A tryptophan on a strand near the N terminus was the most distinctive residue of the site on the target, a bacterial plasmid stabilization system protein. The binder was a nanobody (VHH). No experimental measurements entered this work: structures and outcomes alike were computational predictions.

Target sequence: MPQLIWTPAALQDIQRLYRFLAEKDLNSAKRAVATIRHSVNILAHQPQVGRPVEEMDTEFREWPIDFGNSGYIALYHFDGHTAVLLAVRHQSEAGY

Starting nanobody sequence: EVQLVESGGGLVQPGGSLTLSCAASGFTFSSYNMAWYRQAPGKKRELVAGILTSGRTFYADSVKGRFTISRDNAKNSVYLQMNSLRAEDTAVYYCAAFNLNGDIDNYQSYWGQGTLVTVSS

Modelled complex:
């Protein structure tokens, strides 16, 4: 069965992103997490869809996730066999 | 009770080597992916290396070619061989165990206490 492996840091990122948005709008926070989970699921089946990250090894890829007027970016590692989700950030954050 | 106990940290000169060990208990070790993270003062925690239950490995770019992660399921242990150490490798190193096979709602993860590595002249 194809799988996307979630690292502890990636899960902590989801929790951080949820808490930030929930302080402003709980319904938006719930939708954002659902959107992120749904969007990254494609990486379990089509891990090549993300783009290589400049100045990183070619096995690192980013997957953009649209949400309203903004979005998130997922960083993952794909070695040709297994995809491992490393981090998730809001597009306005300064890196992982 | 789950425990991850790191050891092997210490003071080393630039260019030196260290081997970190993480002894695990309280869970089925062979069913968990393992990783090393590190955190330097004033910086966020970052991935160093990971090793999956399949044996596949992945490394941060900053350590690739210098560090090697390995595991020994018979000893319930994961290791990090660190070669060609640099001042920027100075950090507290944490062992982590995580078991997620596509079901985020059943995720389990555990962290050790950390072991300090200092690279200094």
């Amino acid at each position: 069965m194809p799988q996307l492996i979630w690292t502890p840091a990636a899960l902590q990122d989801i929790q951080r992103l949820y808490r930030f948005l929930a302080e402003k709008d709980l319904n938006s926070a719930k939708r954002a997490v659902a959107t992120i989970r749904h969007s990254v699921n494609i990486l379990a089946h089509q891990p090549q869809v993300g783009r290589p990250v400049e100045e990183m090894d070619t096995e690192f890829r980013e997957w953009p996730i649209d949400f309203g007027n903004s979005g998130y970016i997922a960083l993952y590692h794909f070695d040709g066999h297994t995809a491992v989700l490393l981090a998730v950030r809001h597009q306005s954050e300064a890196g992982y | 009770e789950v425990q991850l106990v790191e050891s092997g940290g210490g003071l080393v000169q630039p260019g030196g080597s260290l081997t970190l060990s993480c002894a695990a208990s309280g869970f089925t070790f062979s069913s968990y992916n393992m990783a090393w993270y590190r955190q330097a003062p004033g910086k966020k925690r970052e991935l160093v290396a990971g090793i999956l239950t399949s044996g596949r490995t992945f490394y941060a770019d900053s350590v690739k070619g210098r560090f090697t992660i390995s595991r020994d399921n018979a000893k319930n242990s994961v290791y990090l061989q660190m070669n060609s150490l640099r001042a920027e490798d100075t950090a507290v190193y944490y062992c982590a165990a995580f078991n997620l096979n596509g079901d985020i709602d059943n995720y389990q993860s555990y962290w050790g206490q950390g072991t300090l590595v200092t690279v200094s002249s």

Residues were numbered sequentially along each chain, not by an antibody scheme. In the starting model, the nanobody's CDR3 covered target residues I5 to P8 and reached L11 and R37, while CDR2 lay against target I5, H77, D79, H81, T82, V84 and L86. Each step changed the current lead, the best nanobody up to that point, and changes were carried forward only where stated.

Step 1 combined N33L and N101T, and the modelled interface deteriorated sharply. Binder N33 in CDR1 had only grazed target I5, as N101 in CDR3 had target Q3. The variant could not be placed reliably on the target, a result these marginal contacts did not explain.

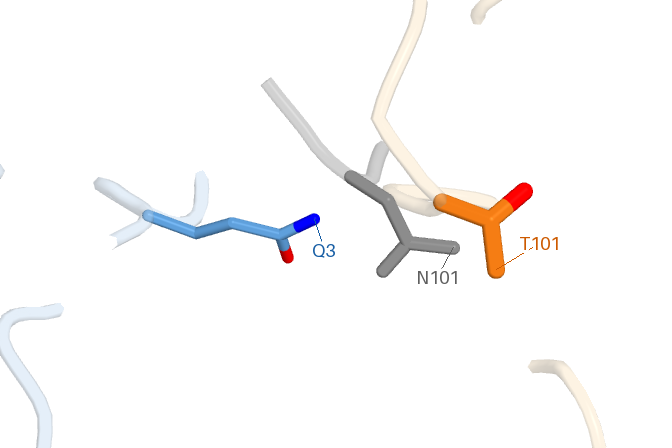
N101T near target Q3, with the variant superposed on the earlier pose; in close-ups the old side chain is gray, the new one orange and target residues blue. Each close-up shows one of several predicted models, with close polar atoms joined by dashes; the text counts only contacts that most of the models share.

With L100W in step 2, the modelled interface deteriorated. The CDR3 leucine had lightly touched target Q3, I5 and W6, whereas the tryptophan rested against I5. Elsewhere, binder K44 lost its hydrogen bond and packing with target Y96, suggesting that the bulky ring shifted the nanobody.

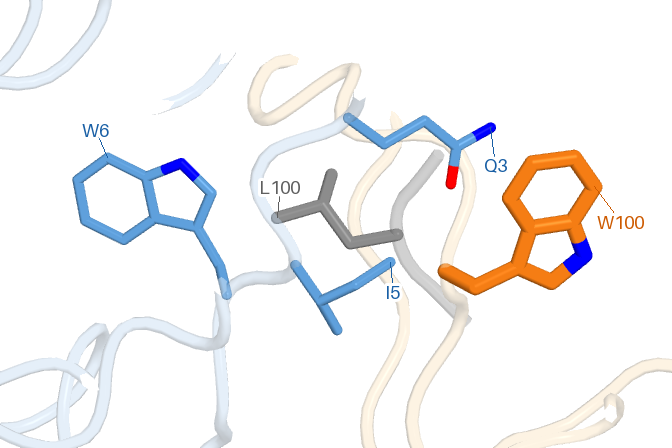
L100W beside target Q3, I5 and W6.

Step 3 paired R56K with S109K and brought a large deterioration of the modelled interface. Binder R56 in CDR2 had formed a salt bridge with target D79 and had both hydrogen-bonded to and packed against H81; binder S109 in CDR3 had lain against target P8. No dependable binding geometry emerged, and the effects of the two lysines could not be separated.

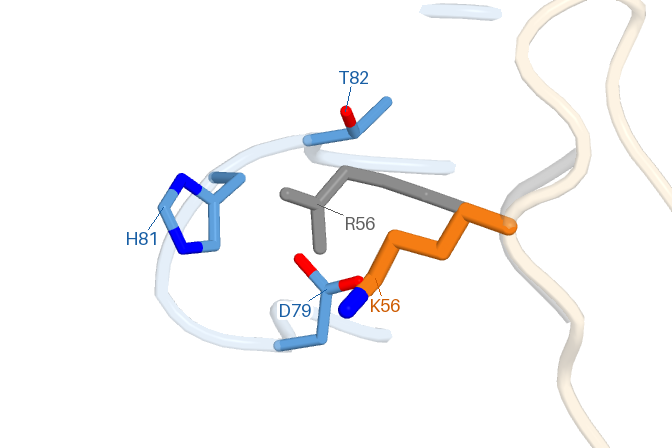
R56K with target D79, H81 and T82, the variant superposed on the earlier pose.

In step 4, F58Y and Y59F together improved the modelled interface. Binder Y58 in CDR2 covered target H77, V84 and L86 as the phenylalanine had, and position 59 still only brushed target F60. Binder K44 ceased to pack against target Y96. These contacts did not account for the gain, and neither change was tested alone. Both were carried into the current lead.

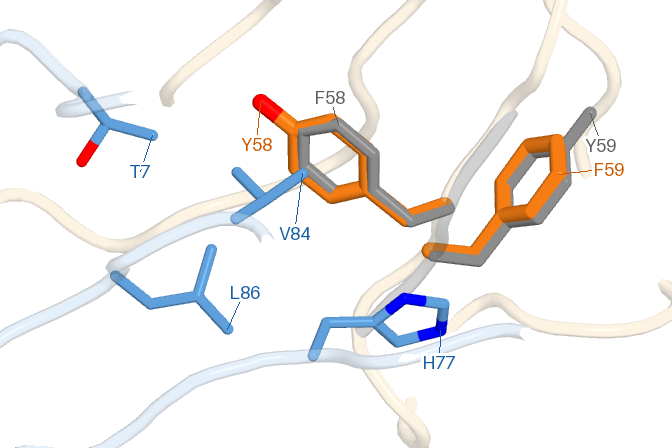
F58Y and Y59F with target T7, H77, V84 and L86.

N99T, in step 5, left the modelled interface essentially unchanged. Neither side chain at this CDR3 position made a persistent contact with the target, and N99 was retained.

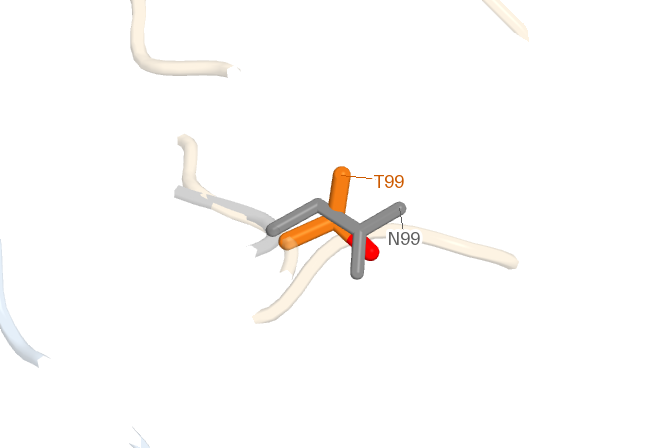
N99T, with no target residue near enough to be drawn.

Step 6 introduced L100G, and the modelled interface improved greatly. In the current lead the leucine had merely grazed target I5; the glycine formed a backbone-to-backbone hydrogen bond with target W6. Glycine has no side chain and tolerates unusual backbone angles, which probably let CDR3 settle against the target strand. Binder I104 lost its contact with target L11, apparently an affordable cost. This variant became the current lead.

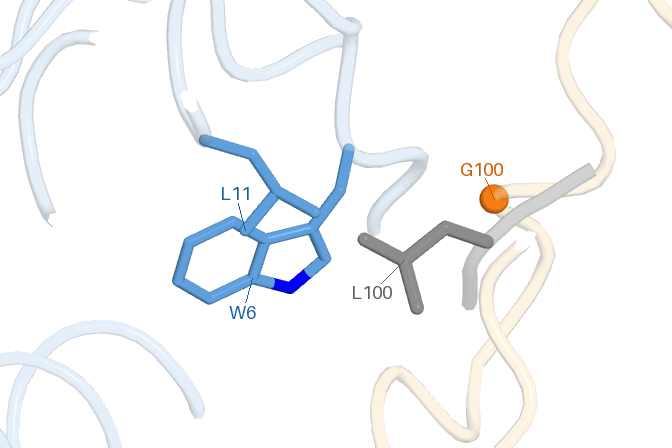
L100G with target W6 and L11.

When R56K was made alone in step 7, the modelled interface deteriorated. Lysine preserved the salt bridge with target D79 but lost the packing against H81. Charge alone therefore seemed insufficient, plausibly because arginine's flat guanidinium group can also lie against a histidine ring.

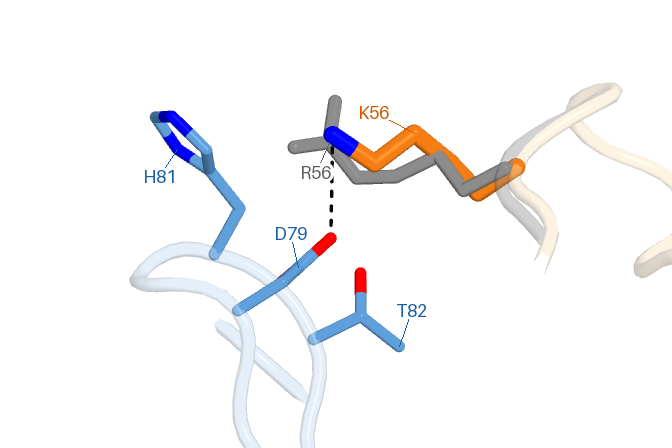
R56K beside target D79, H81 and T82.

Step 8 combined L52F and N101Y, with severe deterioration of the modelled interface. Binder L52 in CDR2 had nestled against target I5, T82 and V84, while binder N101 had hydrogen-bonded to target Q3 and contacted I5. The variant's position on the target was uncertain. Either new ring might have caused crowding, but this step could not distinguish between them.

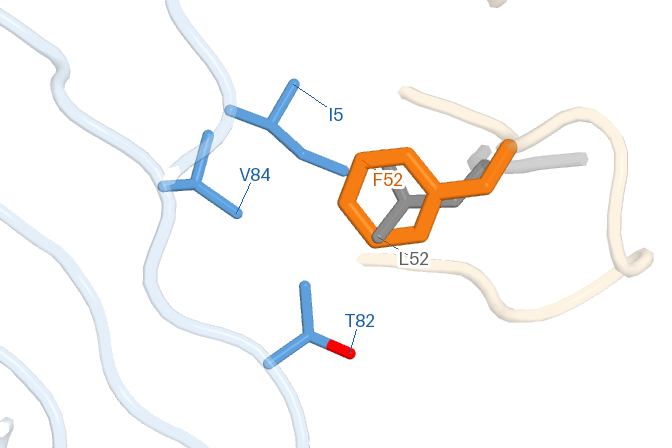
L52F with target I5, T82 and V84.

After F98M and S109I in step 9, the modelled interface deteriorated sharply. Binder F98 in CDR3 had spanned target I5, W6, T7 and P8; methionine gave up I5 and reached L11. Binder position 109 stayed against target P8. Although binder Y58 gained contact with target T7, binder L52 left target V84, and binder G100 and Y107 lost their hydrogen bonds to the target W6 backbone. The pair of changes appeared to have unseated CDR3 from the strand.

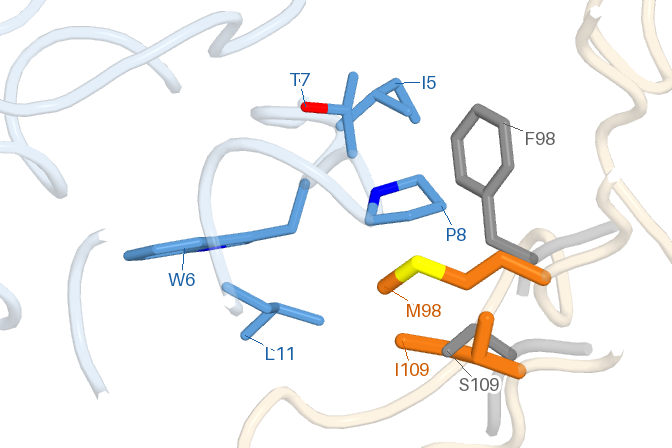
F98M and S109I with target I5, W6, T7, P8 and L11.

G100W, in step 10, caused a large deterioration of the modelled interface. The new tryptophan packed against target W6, but the backbone hydrogen bond to that residue disappeared. Aromatic contact seemed a poor substitute for close approach of the main chains.

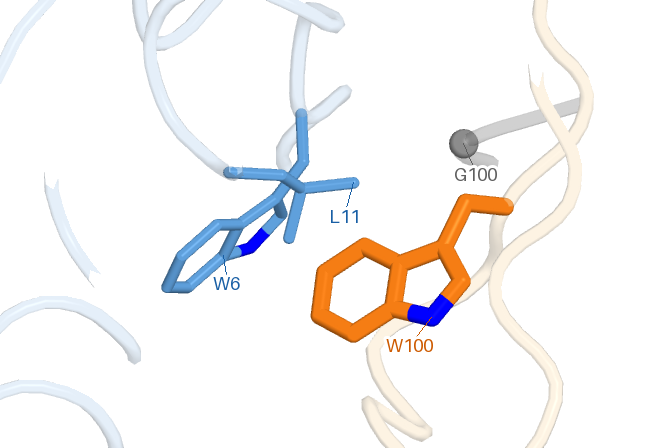
G100W beside target W6 and L11.

Step 11 joined G100V with N101T, and the modelled interface deteriorated. Valine contacted target I5 in place of the backbone bond to W6, while threonine kept neither the asparagine's hydrogen bond to target Q3 nor its packing against I5. Binder I104 regained target L11. The lost backbone bond was a likely contributor, although the valine was not tested alone.

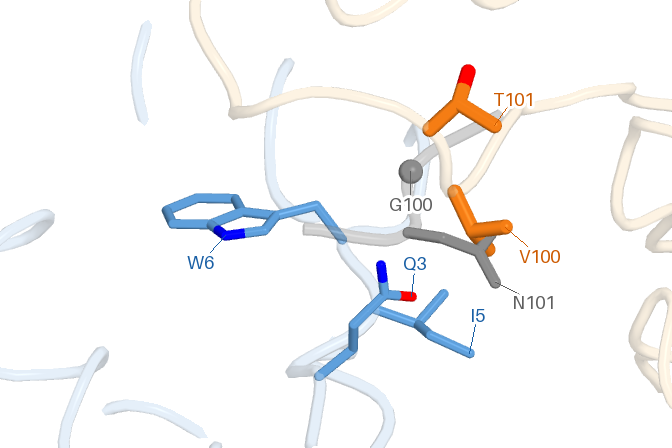
G100V and N101T with target Q3, I5 and W6.

In step 12, L52F alone made the modelled interface deteriorate greatly. Phenylalanine touched the same target residues as leucine, I5, T82 and V84, so the contacts offered no direct explanation. The larger, rigid ring may have fitted this patch poorly, and this change could have sufficed for the outcome of step 8.

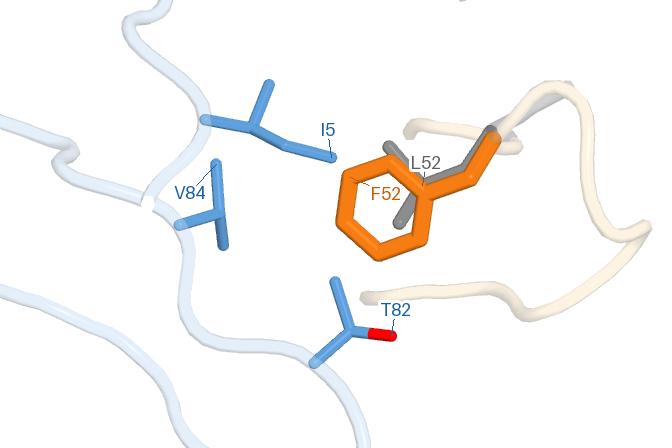
L52F against target I5, T82 and V84.

Step 13 tested L52Y, and the modelled interface again deteriorated severely. Tyrosine retained target T82 and V84 but lost I5. Taken with the phenylalanine result, this suggested a space better matched to a branched aliphatic side chain than to an aromatic one.

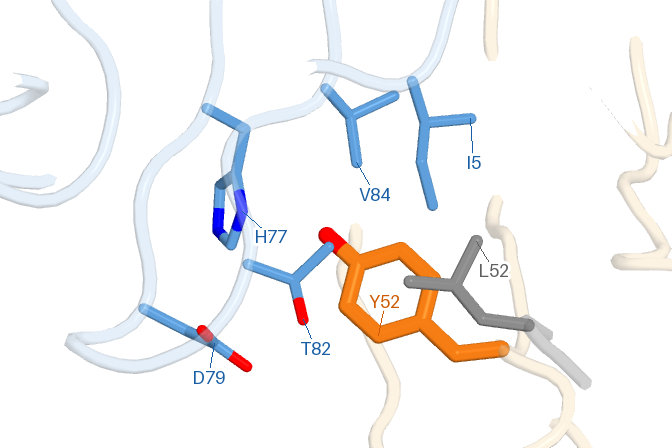
L52Y with target I5, H77, D79, T82 and V84.

With G100Y in step 14, the modelled interface deteriorated sharply. Like tryptophan, tyrosine traded the backbone hydrogen bond with target W6 for packing against it, and renewed contact between binder I104 and target L11 did not compensate. Leucine, valine, tryptophan and tyrosine all lacked this bond, consistent with their side chains holding the loop off the strand.

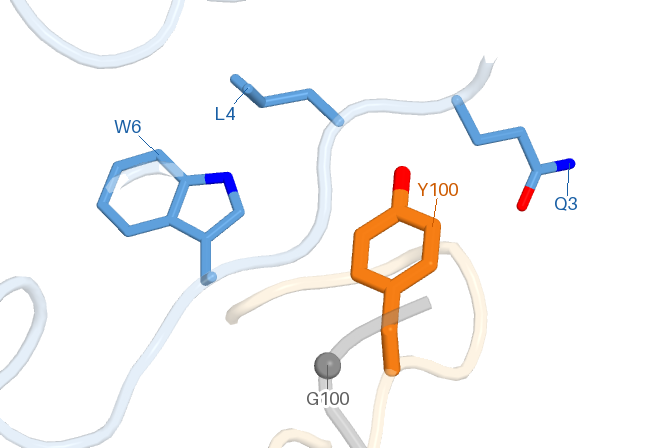
G100Y with target Q3, L4 and W6.

Step 15, I104M, made no appreciable difference to the modelled interface. Methionine kept this CDR3 position's contacts with target W6 and R37 and added L11, but binder D105 lost its salt bridge with target R37. The gain and loss may have offset each other, and I104 was kept.

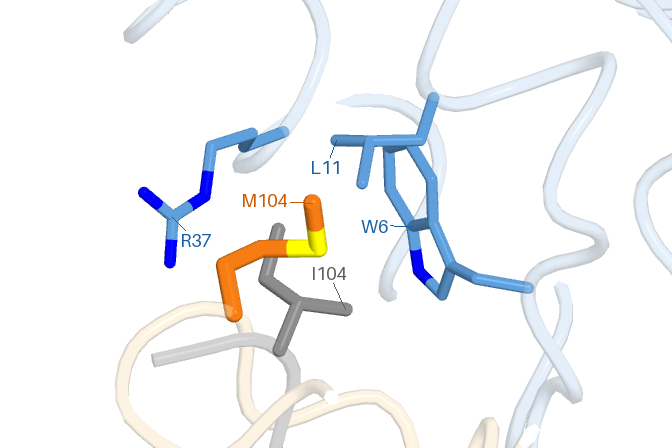
I104M with target W6, L11 and R37.

Under N101S in step 16, the modelled interface held about level. Serine only skimmed target Q3, L4 and I5, giving up the asparagine's hydrogen bond to Q3 and its packing against I5. Those interactions therefore appeared to contribute little, and the current lead stood.

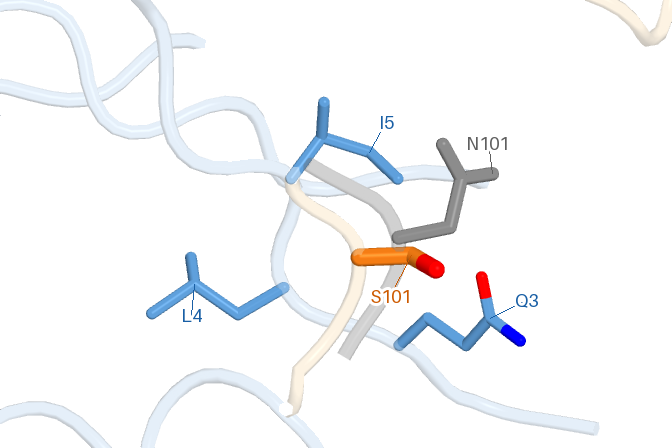
N101S with target Q3, L4 and I5.

The best design overall was the lead from step 6, carrying F58Y, Y59F and L100G. Its modelled interface was greatly improved over the start and was predicted with confidence.

Final nanobody sequence: EVQLVESGGGLVQPGGSLTLSCAASGFTFSSYNMAWYRQAPGKKRELVAGILTSGRTYFADSVKGRFTISRDNAKNSVYLQMNSLRAEDTAVYYCAAFNGNGDIDNYQSYWGQGTLVTVSS

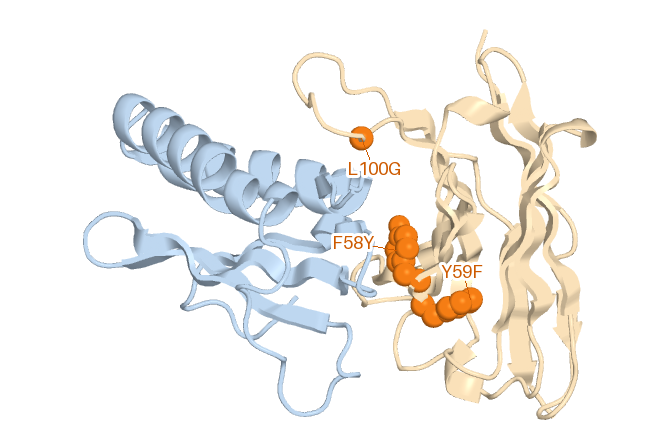
The whole final complex, with the target pale blue, the binder pale orange and the side chains that differ from the start as orange spheres.

The predictions favored a binder whose CDR3 lay close along the target strand at W6. That arrangement used glycine at binder position 100 for backbone pairing, F98 across target I5 to P8, and Y107 hydrogen-bonded to the target backbone at W6 and T7. In CDR2, they favored leucine at 52 against target I5, T82 and V84, and arginine at 56 to engage both target D79 and H81. Binder Y58, favored jointly with F59, supplied an aromatic cover for target H77, V84 and L86. Salt bridges from binder D105 to target R37 and from binder K64 to target D57 and E59 were also present, though neither binder residue was varied.

The models tolerated threonine at binder position 99, serine at 101 and methionine at 104. They disfavored aromatic rings at 52, lysine at 56, every side chain tried at 100, and the pairs N33L with N101T, R56K with S109K, and F98M with S109I. At this site, predicted binding benefited more from close backbone fit than from added side-chain bulk.